Client: My target is an HTH cro/C1-type domain-containing protein from Candidatus Peregrinibacteria, possibly just one domain of it. The site spans helices and loops rich in charged side chains, and my binder is an antibody Fv.

Target: MGILVKKVAKNLKELRKQRGITQEEAADLCEMEYKQYQRYESNTLKDMRLSSIEKLAKGFGIEPSDLFAA

Starting design: VH: EVQLVESGGGVVQPGGSLRLSCAASGFTISDDFMHWVRQAPGKGLEWVSVIDPSDDETYYADSVKGRFSISRDDSKNSLYLQMNSLRTEDTALYYCAKDTIYYIEDSGDFDDTMAVWGQGTTVTVSS VL: QSVLTQPPSASGTPGQRVTISCSGSSSNIGRNSVNWYQQLPGTAPKLLIYSNNNRPSGVPDRFSGSKSGTSASLAISGLQSEDEADYYCAAFGSSNADVFGGGTKLTVL

Here is the predicted structure of the unmutated complex.
Amino acid sequence: MGILVKKVAKNLKELRKQRGITQEEAADLCEMEYKQYQRYESNTLKDMRLSSIEKLAKGFGIEPSDLFAA
Amino acid sequence: EVQLVESGGGVVQPGGSLRLSCAASGFTISDDFMHWVRQAPGKGLEWVSVIDPSDDETYYADSVKGRFSISRDDSKNSLYLQMNSLRTEDTALYYCAKDTIYYIEDSGDFDDTMAVWGQGTTVTVSS
Amino acid sequence: QSVLTQPPSASGTPGQRVTISCSGSSSNIGRNSVNWYQQLPGTAPKLLIYSNNNRPSGVPDRFSGSKSGTSASLAISGLQSEDEADYYCAAFGSSNADVFGGGTKLTVL
């Protein structure tokens, strides 16, 4: 299904825009490849590892649960 | 079975226009990144354009920016490339391609890349 | 974006090992994974290697890839006559644009 991945994508886009940074800058913040980060925002993934979720949360300085918030 | 079939190629004069079509089957075209890639005779591959399925944002190679427009018709499960102000250097075999997502077990990451290609349709721009 | 640089040609004899290099920049290979494509004469490109060193189903294990810094390499061991083809490296670049290498024509002698 991918409902959770869709929520992550939406929340990442909002977090990045609140900081006023590009997808490239957000990828650097999360210490990941630019394409990797861009695809997390693209809502094309069917699944993600929890370790990837932790990496994103660490980069944005939030709790992992915040990536799943409505 | 996942398939892509391009059509709409032909011979046009410089300055002319042409619209290429790519019919998709075996998947829903609005789910994946879709690309156009071209190959001039005797030359290598050149990436042309992509459409992002999440927000329909489009991106282009500098060589075609402002002249080419990628689009998608979900009701026909088809991808298009509108080519305007054509130049002789646009002469090529044009492929459409679909990304496939590969999950990388040892890193927990993924990659997606153009894994499904059509047969191509030929565009010739000559005076 | 930066065009990836490959040697225009390479050759080997059956059974030998051949490598094909691909040189990029920090904006493409330096921060993104490298993919490789095989193009047999008269056919569409076929994905050969993804994410630097992974093979899709159906690609023999004699094909392998590696990446170091801003450069990548495709290795073909146990060279066979059917490996005669054009080979392209590719990577994601800046501004959501993919980039390809210029291609390497491999001849099996």
């Amino acid at each position: 299904m991918g409902i959770l991945v869709k929520k992550v994508a939406k929340n990442l886009k909002e977090l990045r825009k609140q900081r006023g940074i590009t997808q490239e800058e957000a990828a650097d913040l999360c210490e990941m490849e630019y394409k990797q980060y861009q695809r997390y925002e693209s809502n094309t993934l069917k699944d993600m590892r929890l370790s990837s979720i932790e990496k994103l949360a660490k980069g944005f300085g939030i709790e992992p649960s915040d990536l799943f918030a409505a | 079975e996942v398939q892509l079939v391009e059509s709409g190629g032909g011979v046009v004069q410089p300055g002319g226009s042409l619209r290429l079509s790519c019919a998709a089957s075996g998947f829903t075209i609005s789910d994946d990144f879709m690309h156009w890639v071209r190959q001039a005779p005797g030359k290598g591959l050149e990436w042309v354009s992509v459409i992002d399925p999440s927000d329909d944002e489009t991106y282009y190679a500098d060589s075609v920016k402002g002249r080419f427009s990628i689009s998608r018709d979900d009701s026909k499960n088809s991808l298009y490339l509108q080519m305007n102000s054509l130049r002789t250097e646009d002469t090529a075999l044009y492929y459409c391609a679909k990304d496939t997502i590969y999950y990388i077990e040892d890193s927990g990451d993924f990659d997606d890349t153009m894994a499904v290609w059509g047969q191509g349709t030929t565009v010739t721009v000559s005076s | 974006q930066s065009v990836l640089t490959q040697p225009p040609s390479a050759s080997g004899t059956p059974g030998q090992r051949v490598t094909i290099s691909c040189s990029g920049s920090s904006s493409n290979i330096g921060r993104n994974s490298v993919n490789w494509y095989q193009q047999l004469p008269g056919t569409a490109p076929k994905l050969l290697i993804y994410s630097n060193n992974n093979r899709p189903s159906g690609v023999p294990d004699r094909f392998s890839g590696s990446k170091s810094g801003t450069s990548a390499s495709l290795a073909i061991s146990g060279l066979q006559s059917e490996d005669e083809a054009d080979y392209y490296c590719a990577a994601f670049g800046s501004s959501n644009a993919d980039v390809f290498g210029g291609g390497t024509k491999l001849t099996v002698l």

Consultant: All structures and binding outcomes here are computed predictions, not laboratory measurements. Numbering is sequential along each chain rather than by an antibody scheme. Binder residues are marked VH or VL, and unmarked ones are the target's. Each variant is made from the best design so far, the parent.

Client: What does VL Ser95Gly do in CDR-L3?

Consultant: It ties with the parent in silico and is not kept. Serine only grazes Tyr34 and glycine only grazes Glu24, though neighbouring VL Asn96 gains a hydrogen bond to Gln38.

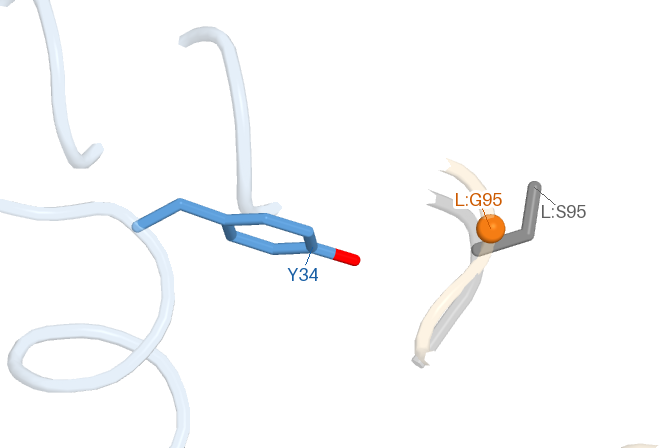
VL Ser95Gly near Tyr34, with the old side chain gray, the new one orange and target residues blue. The close-ups each come from a single predicted structure, whose polar contacts are dashed; a bond that most other predictions lack is treated as absent in the text.

Client: And VH Asp52Gln + Thr113Tyr?

Consultant: This variant underperforms in silico. In CDR-H2, glutamine trades aspartate's hydrogen bond to Gln38 for packing there and bonds to Gln23 and Tyr34. VH position 113, in CDR-H3, just brushes Lys35 either way. The binder shifts and VH Asp99 loses its salt bridge to Arg39, which may outweigh the gains.

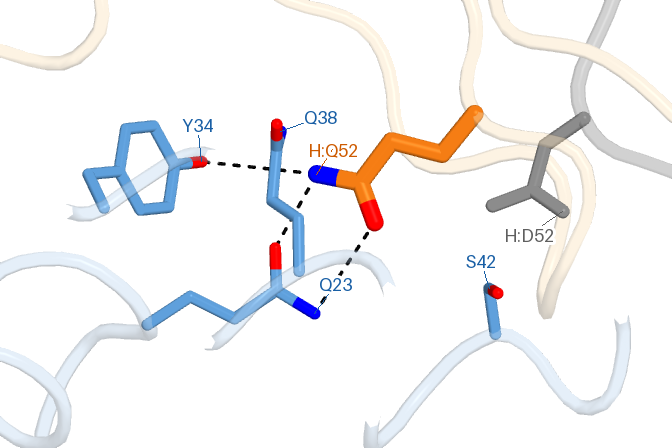
VH Asp52Gln with Gln23, Tyr34, Gln38 and Ser42.

Client: How about VL Ser95Leu?

Consultant: In silico it is about level, so the parent stays. Serine's faint touch on Tyr34 gives way to no lasting contact, suggesting that leucine finds nothing to pack against.

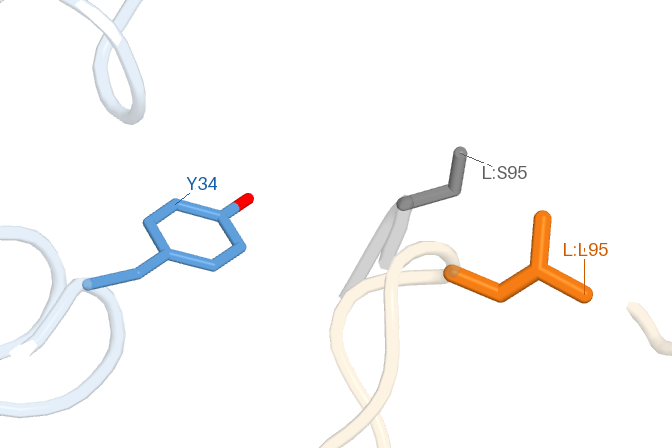
VL Ser95Leu near Tyr34.

Client: What happens with VH Asp99His + Ile101Phe in CDR-H3?

Consultant: The pair underperforms in silico. In the parent, aspartate forms a salt bridge with Arg39 and isoleucine rests against Leu45. The variant cannot be placed reliably on the target, so there are no new contacts to explain the result.

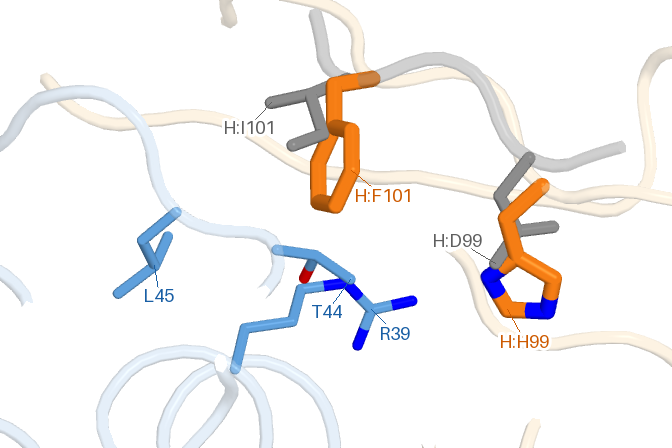
VH Asp99His + Ile101Phe with Arg39, Thr44 and Leu45.

Client: And VH Glu105Tyr + Asp112Tyr, in the same loop?

Consultant: That also underperforms in silico. VH position 105 loses its backbone hydrogen bond to Arg49. VH Tyr112 keeps the backbone bond to Lys35 and lies against Arg39 and Leu45, but cannot replace aspartate's salt bridges to Lys35 and Arg39. Removing acids beside this basic surface plausibly hurts.

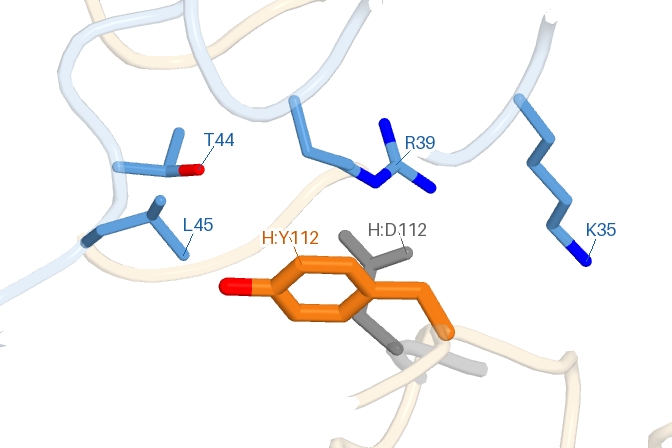
VH Asp112Tyr with Lys35, Arg39, Thr44 and Leu45.

Client: What about VH Ile101Met + VL Asp98Ser?

Consultant: In silico, it underperforms the parent. Methionine meets Leu45 as isoleucine does, while the CDR-L3 serine gives up a marginal contact with Lys35. Nearby, VH Asp99 switches from Arg39 to Lys35 and VH Asp112 loses its Lys35 bridge. This reshuffling may be the cost, and either change could cause it.

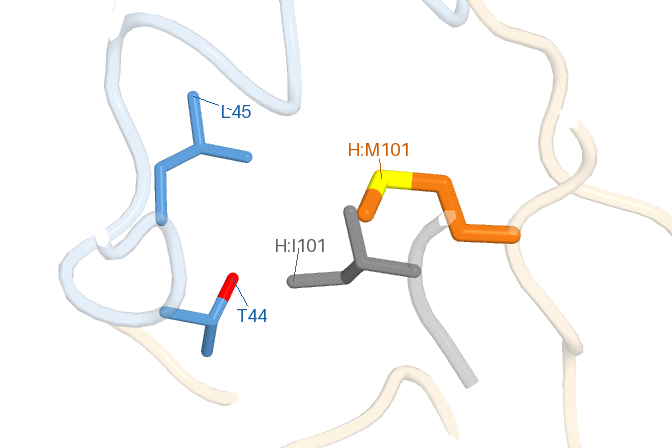
VH Ile101Met beside Thr44 and Leu45.

Client: How does VH Asp99Trp + Gly108Asp fare?

Consultant: It underperforms in silico. Tryptophan leans on Lys35 but forfeits the salt bridge to Arg39. The new CDR-H3 aspartate hydrogen-bonds to Ser51 and, through its backbone, to Gln36, where glycine only skims Arg49 and Ser52. These gains apparently fall short, especially as VH Ile101 also leaves Leu45.

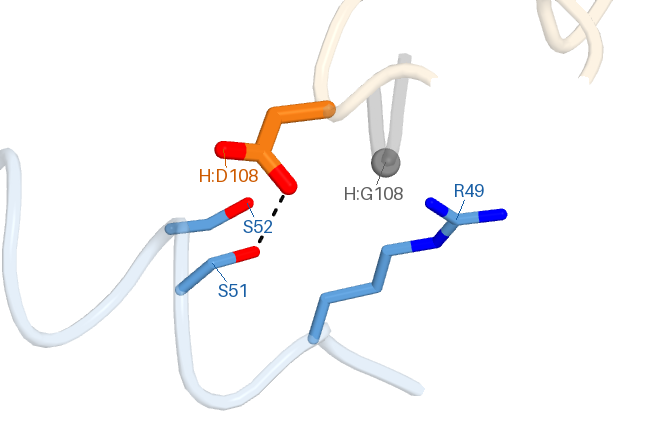
VH Gly108Asp with Arg49, Ser51 and Ser52.

Client: And VL Asn32Asp + Ser95Gly?

Consultant: This variant outperforms in silico and becomes the parent. In CDR-L1, asparagine hydrogen-bonds to the Lys35 backbone; aspartate bonds to the backbones of both Tyr34 and Lys35 and packs against Tyr34. A carboxylate is a good acceptor for backbone NH groups, which may offset the like charge of nearby Glu33. The glycine makes little contact and is neutral alone, pointing to aspartate as the likely cause.

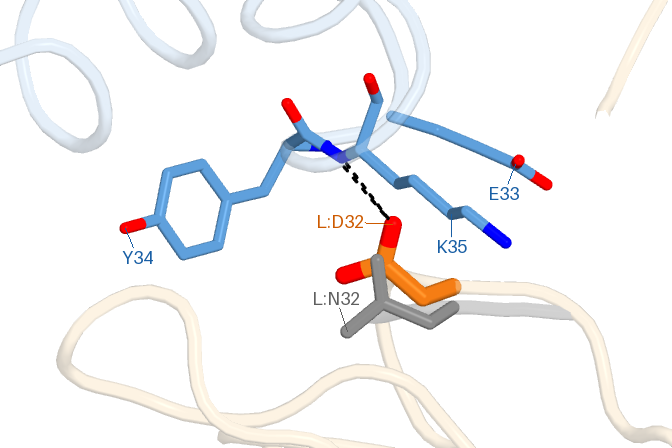
VL Asn32Asp with Glu33, Tyr34 and Lys35.

Client: What comes of VH Asp52Tyr + VL Gly95Asn?

Consultant: It underperforms by a wide margin in silico. Aspartate's hydrogen bonds to Gln38 and Ser42 give way to tyrosine bonding and packing with Gln23 and Gln38, and asparagine adds a backbone bond to Glu24. As in the VH Gln52 variant, VH Phe33 leaves Thr44 and VH Asp99 loses its Arg39 bridge. A larger residue at VH position 52 may displace its neighbours.

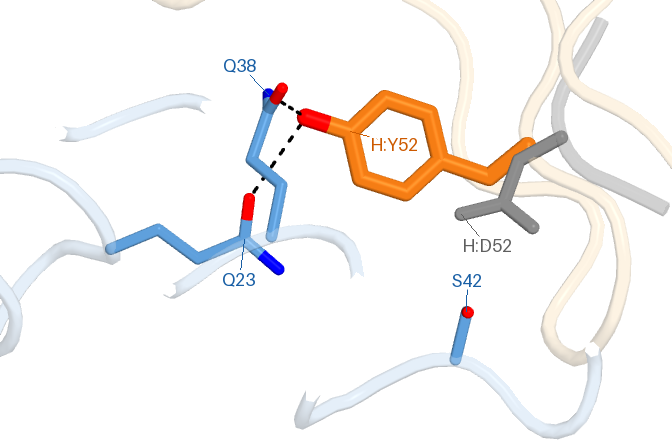
VH Asp52Tyr with Gln23, Gln38 and Ser42.

Client: What does VH Gly108Ala do?

Consultant: Alanine outperforms glycine in silico and is carried forward. It only brushes Gln36 and Arg49, much as glycine brushes Arg49, so direct contact explains little. Elsewhere, VH Ile101 gains packing with Thr44 and VH Tyr103 a bond to the Lys46 backbone, while other contacts drop away, including the bond from VH Asp52 to Gln38. Alanine restricts backbone motion and may steady the loop.

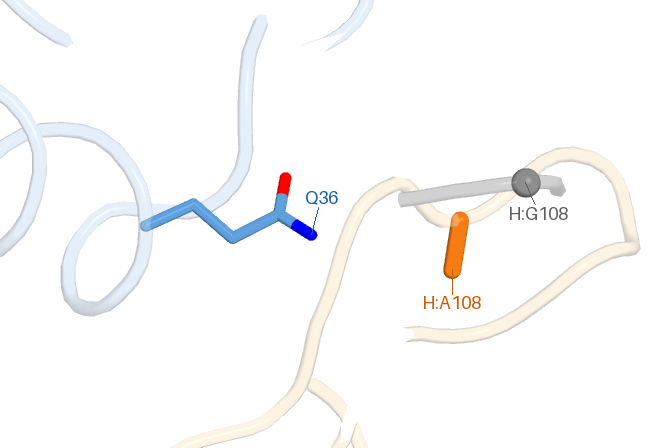
VH Gly108Ala near Gln36, with the old binder laid onto the new pose.

Client: And VH Asp109Glu + VL Asn96Gly?

Consultant: Together they outperform in silico, and both join the parent. The longer CDR-H3 acid keeps hydrogen bonds to Tyr40, Ser52 and the Arg49 backbone, though it no longer packs against Met48. In CDR-L3, glycine replaces a scarcely engaged asparagine and makes a backbone bond to Tyr34. VH Ala108 also gains one to Gln36. Either change could be responsible.

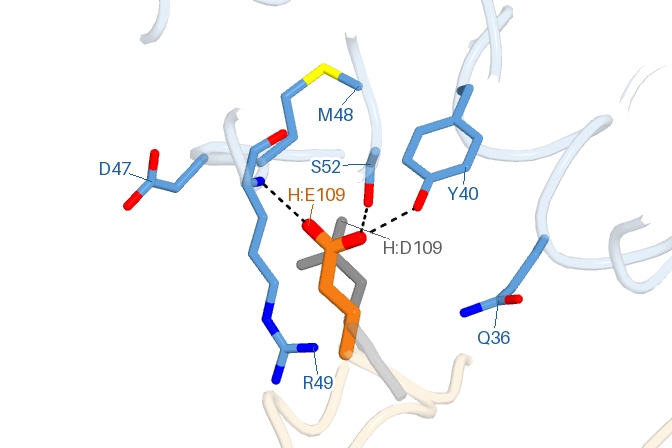
VH Asp109Glu with Gln36, Tyr40, Asp47, Met48, Arg49 and Ser52.

Client: What about the reversion VL Asp32Asn?

Consultant: It underperforms in silico, so aspartate stays. Packing against Glu33 and Tyr34 and the bonds to the Tyr34 and Lys35 backbone fade to glancing contacts. This single change isolates aspartate's predicted advantage, despite the acid beside it.

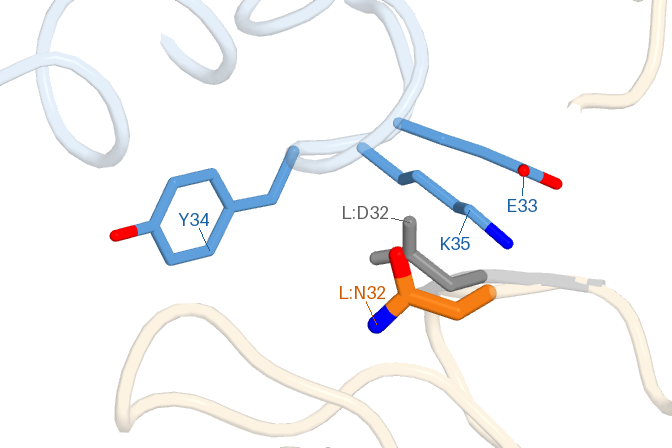
VL Asp32Asn with Glu33, Tyr34 and Lys35.

Client: How does VH Asp99His + VL Gly93His compare?

Consultant: In silico it underperforms badly. VH His99 hardly reaches Arg39, where aspartate makes a salt bridge, while VL position 93 in CDR-L3 only grazes Tyr34 either way. The lost bridge is a plausible cause, since every variant replacing VH Asp99 falls behind, although each carries a second change.

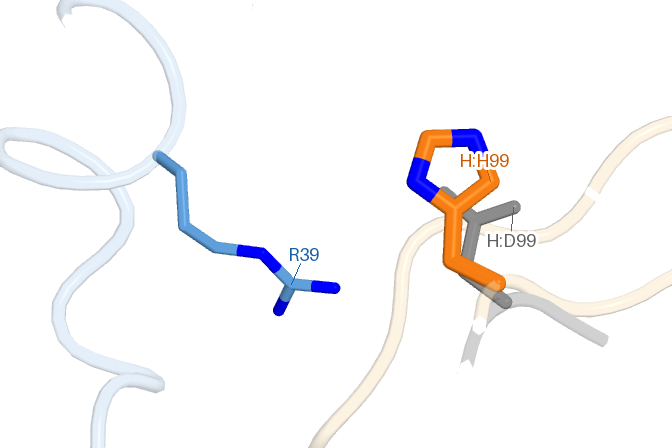
VH Asp99His beside Arg39.

Client: And VL Arg31Tyr in CDR-L1?

Consultant: This change underperforms sharply in silico. Arginine packs against Glu24 and Tyr34 and forms a salt bridge with Glu24. Tyrosine keeps Tyr34 and hydrogen-bonds to Asp28, but the bridge is gone, and VL Asp32 loses its packing and its bond to Lys35. This acidic patch seems to favor a positive partner.

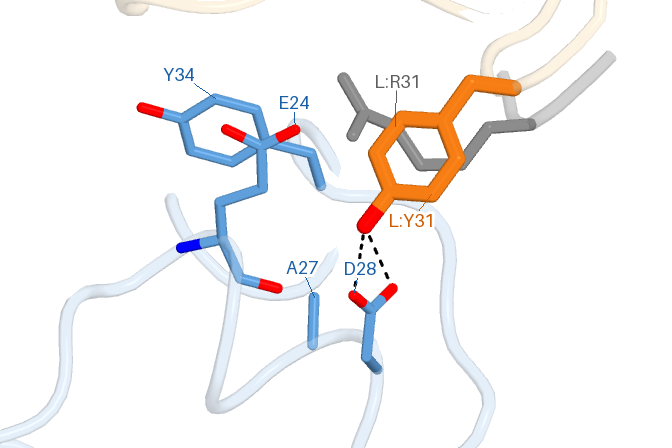
VL Arg31Tyr with Glu24, Ala27, Asp28 and Tyr34.

Client: What about VH Ile104Leu + VL Arg31Tyr?

Consultant: The combination also greatly underperforms in silico. Leucine preserves isoleucine's backbone bond from CDR-H3 to Arg49, though VH Glu105 loses its own. Here tyrosine hydrogen-bonds to Glu24 and rests on Tyr34, suggesting that even when it reaches Glu24, a neutral hydroxyl is a poor substitute for arginine.

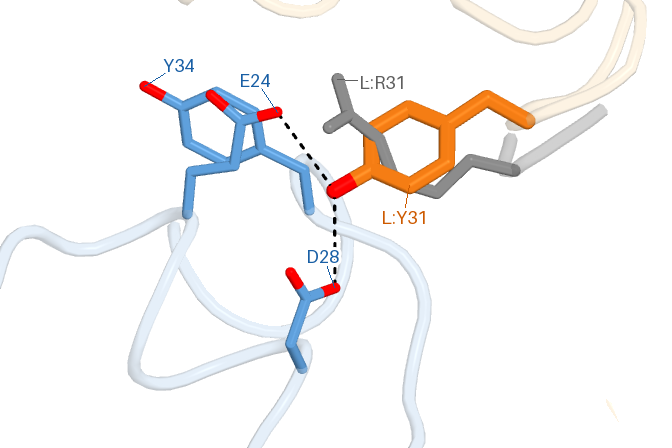
VL Arg31Tyr with Glu24, Asp28 and Tyr34.

Client: What happens with VH Phe33Met + VL Gly95Trp?

Consultant: It underperforms in silico, and the gap is large. The CDR-H1 phenylalanine spreads over Gln38, Arg39, Ser42 and Thr44, whereas methionine retains only Gln38. Tryptophan loses glycine's backbone bond to Glu24 and merely skims Tyr34, while VL Gly96 swaps its bond to Tyr34 for one to Gln38. Both the missing ring and the added bulk may contribute.

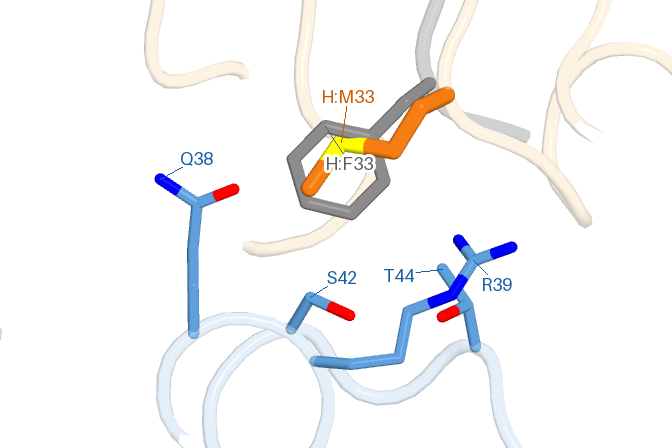
VH Phe33Met with Gln38, Arg39, Ser42 and Thr44.

Client: And VH Ile101Phe + Asp112Tyr?

Consultant: Against the parent, it underperforms heavily in silico. Isoleucine fits against Thr44 and Leu45, but phenylalanine makes only slight contact with Leu45. Tyrosine keeps the backbone bond to Lys35 and the packing with Arg39, yet loses the salt bridge to it. Poorer fit and lost charge are both plausible and cannot be separated here.

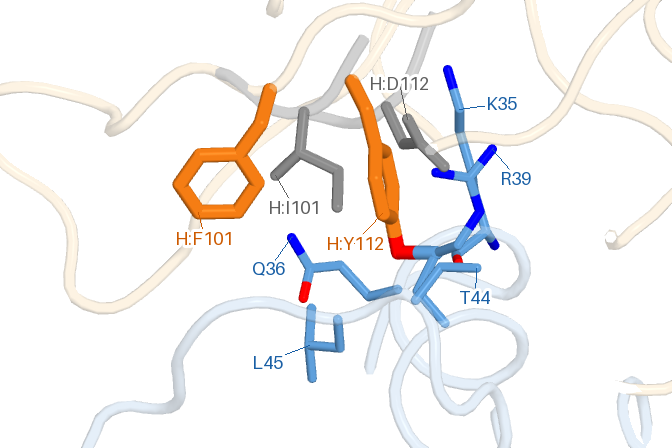
VH Ile101Phe + Asp112Tyr with Lys35, Gln36, Arg39, Thr44 and Leu45.

Client: Which design comes out best overall?

Consultant: The one carrying VH Gly108Ala + Asp109Glu and VL Asn32Asp + Ser95Gly + Asn96Gly. It far outperforms the starting design in silico, and its interface is predicted with confidence.

Final design: VH: EVQLVESGGGVVQPGGSLRLSCAASGFTISDDFMHWVRQAPGKGLEWVSVIDPSDDETYYADSVKGRFSISRDDSKNSLYLQMNSLRTEDTALYYCAKDTIYYIEDSAEFDDTMAVWGQGTTVTVSS VL: QSVLTQPPSASGTPGQRVTISCSGSSSNIGRDSVNWYQQLPGTAPKLLIYSNNNRPSGVPDRFSGSKSGTSASLAISGLQSEDEADYYCAAFGSGGADVFGGGTKLTVL

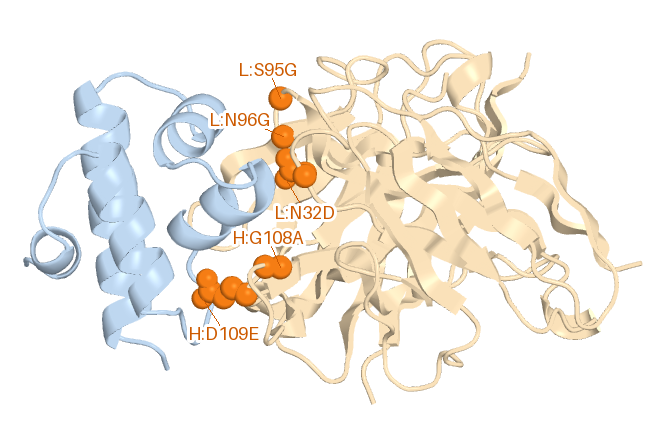
The whole final complex, with the target pale blue, the binder pale orange and side chains that differ from the start as orange spheres.

Client: So what does this target want from a binder?

Consultant: The predictions favor acids facing its basic residues: VH Asp99 and VH Asp112 at Arg39, VH Asp111 at Lys35 and VH Asp55 at Lys13. Hydrophobic packing accompanies them, with aromatic VH Phe33 and VH Phe110 around Arg39 and branched VH Ile101 on Thr44 and Leu45. VH Glu109 bonds to Tyr40 and Ser52, and the CDR-H3 backbone holds Arg49. These roles rest on modelled contacts and, for some, paired changes.

Single changes give firmer support for VL Arg31 opposite Glu24, VL Asp32 against the backbone of Tyr34 and Lys35, and alanine at VH position 108. Glycines at VL positions 95 and 96 supply backbone bonds, though neither is shown to help alone.

The predictions argue against swapping salt-bridging residues for aromatics and, less certainly, against enlarging VH Asp52 or replacing VH Phe33 or VH Ile101. A bigger side chain often finds new contacts here while the variant as a whole falls behind, so judge each change by what its neighbours lose as well.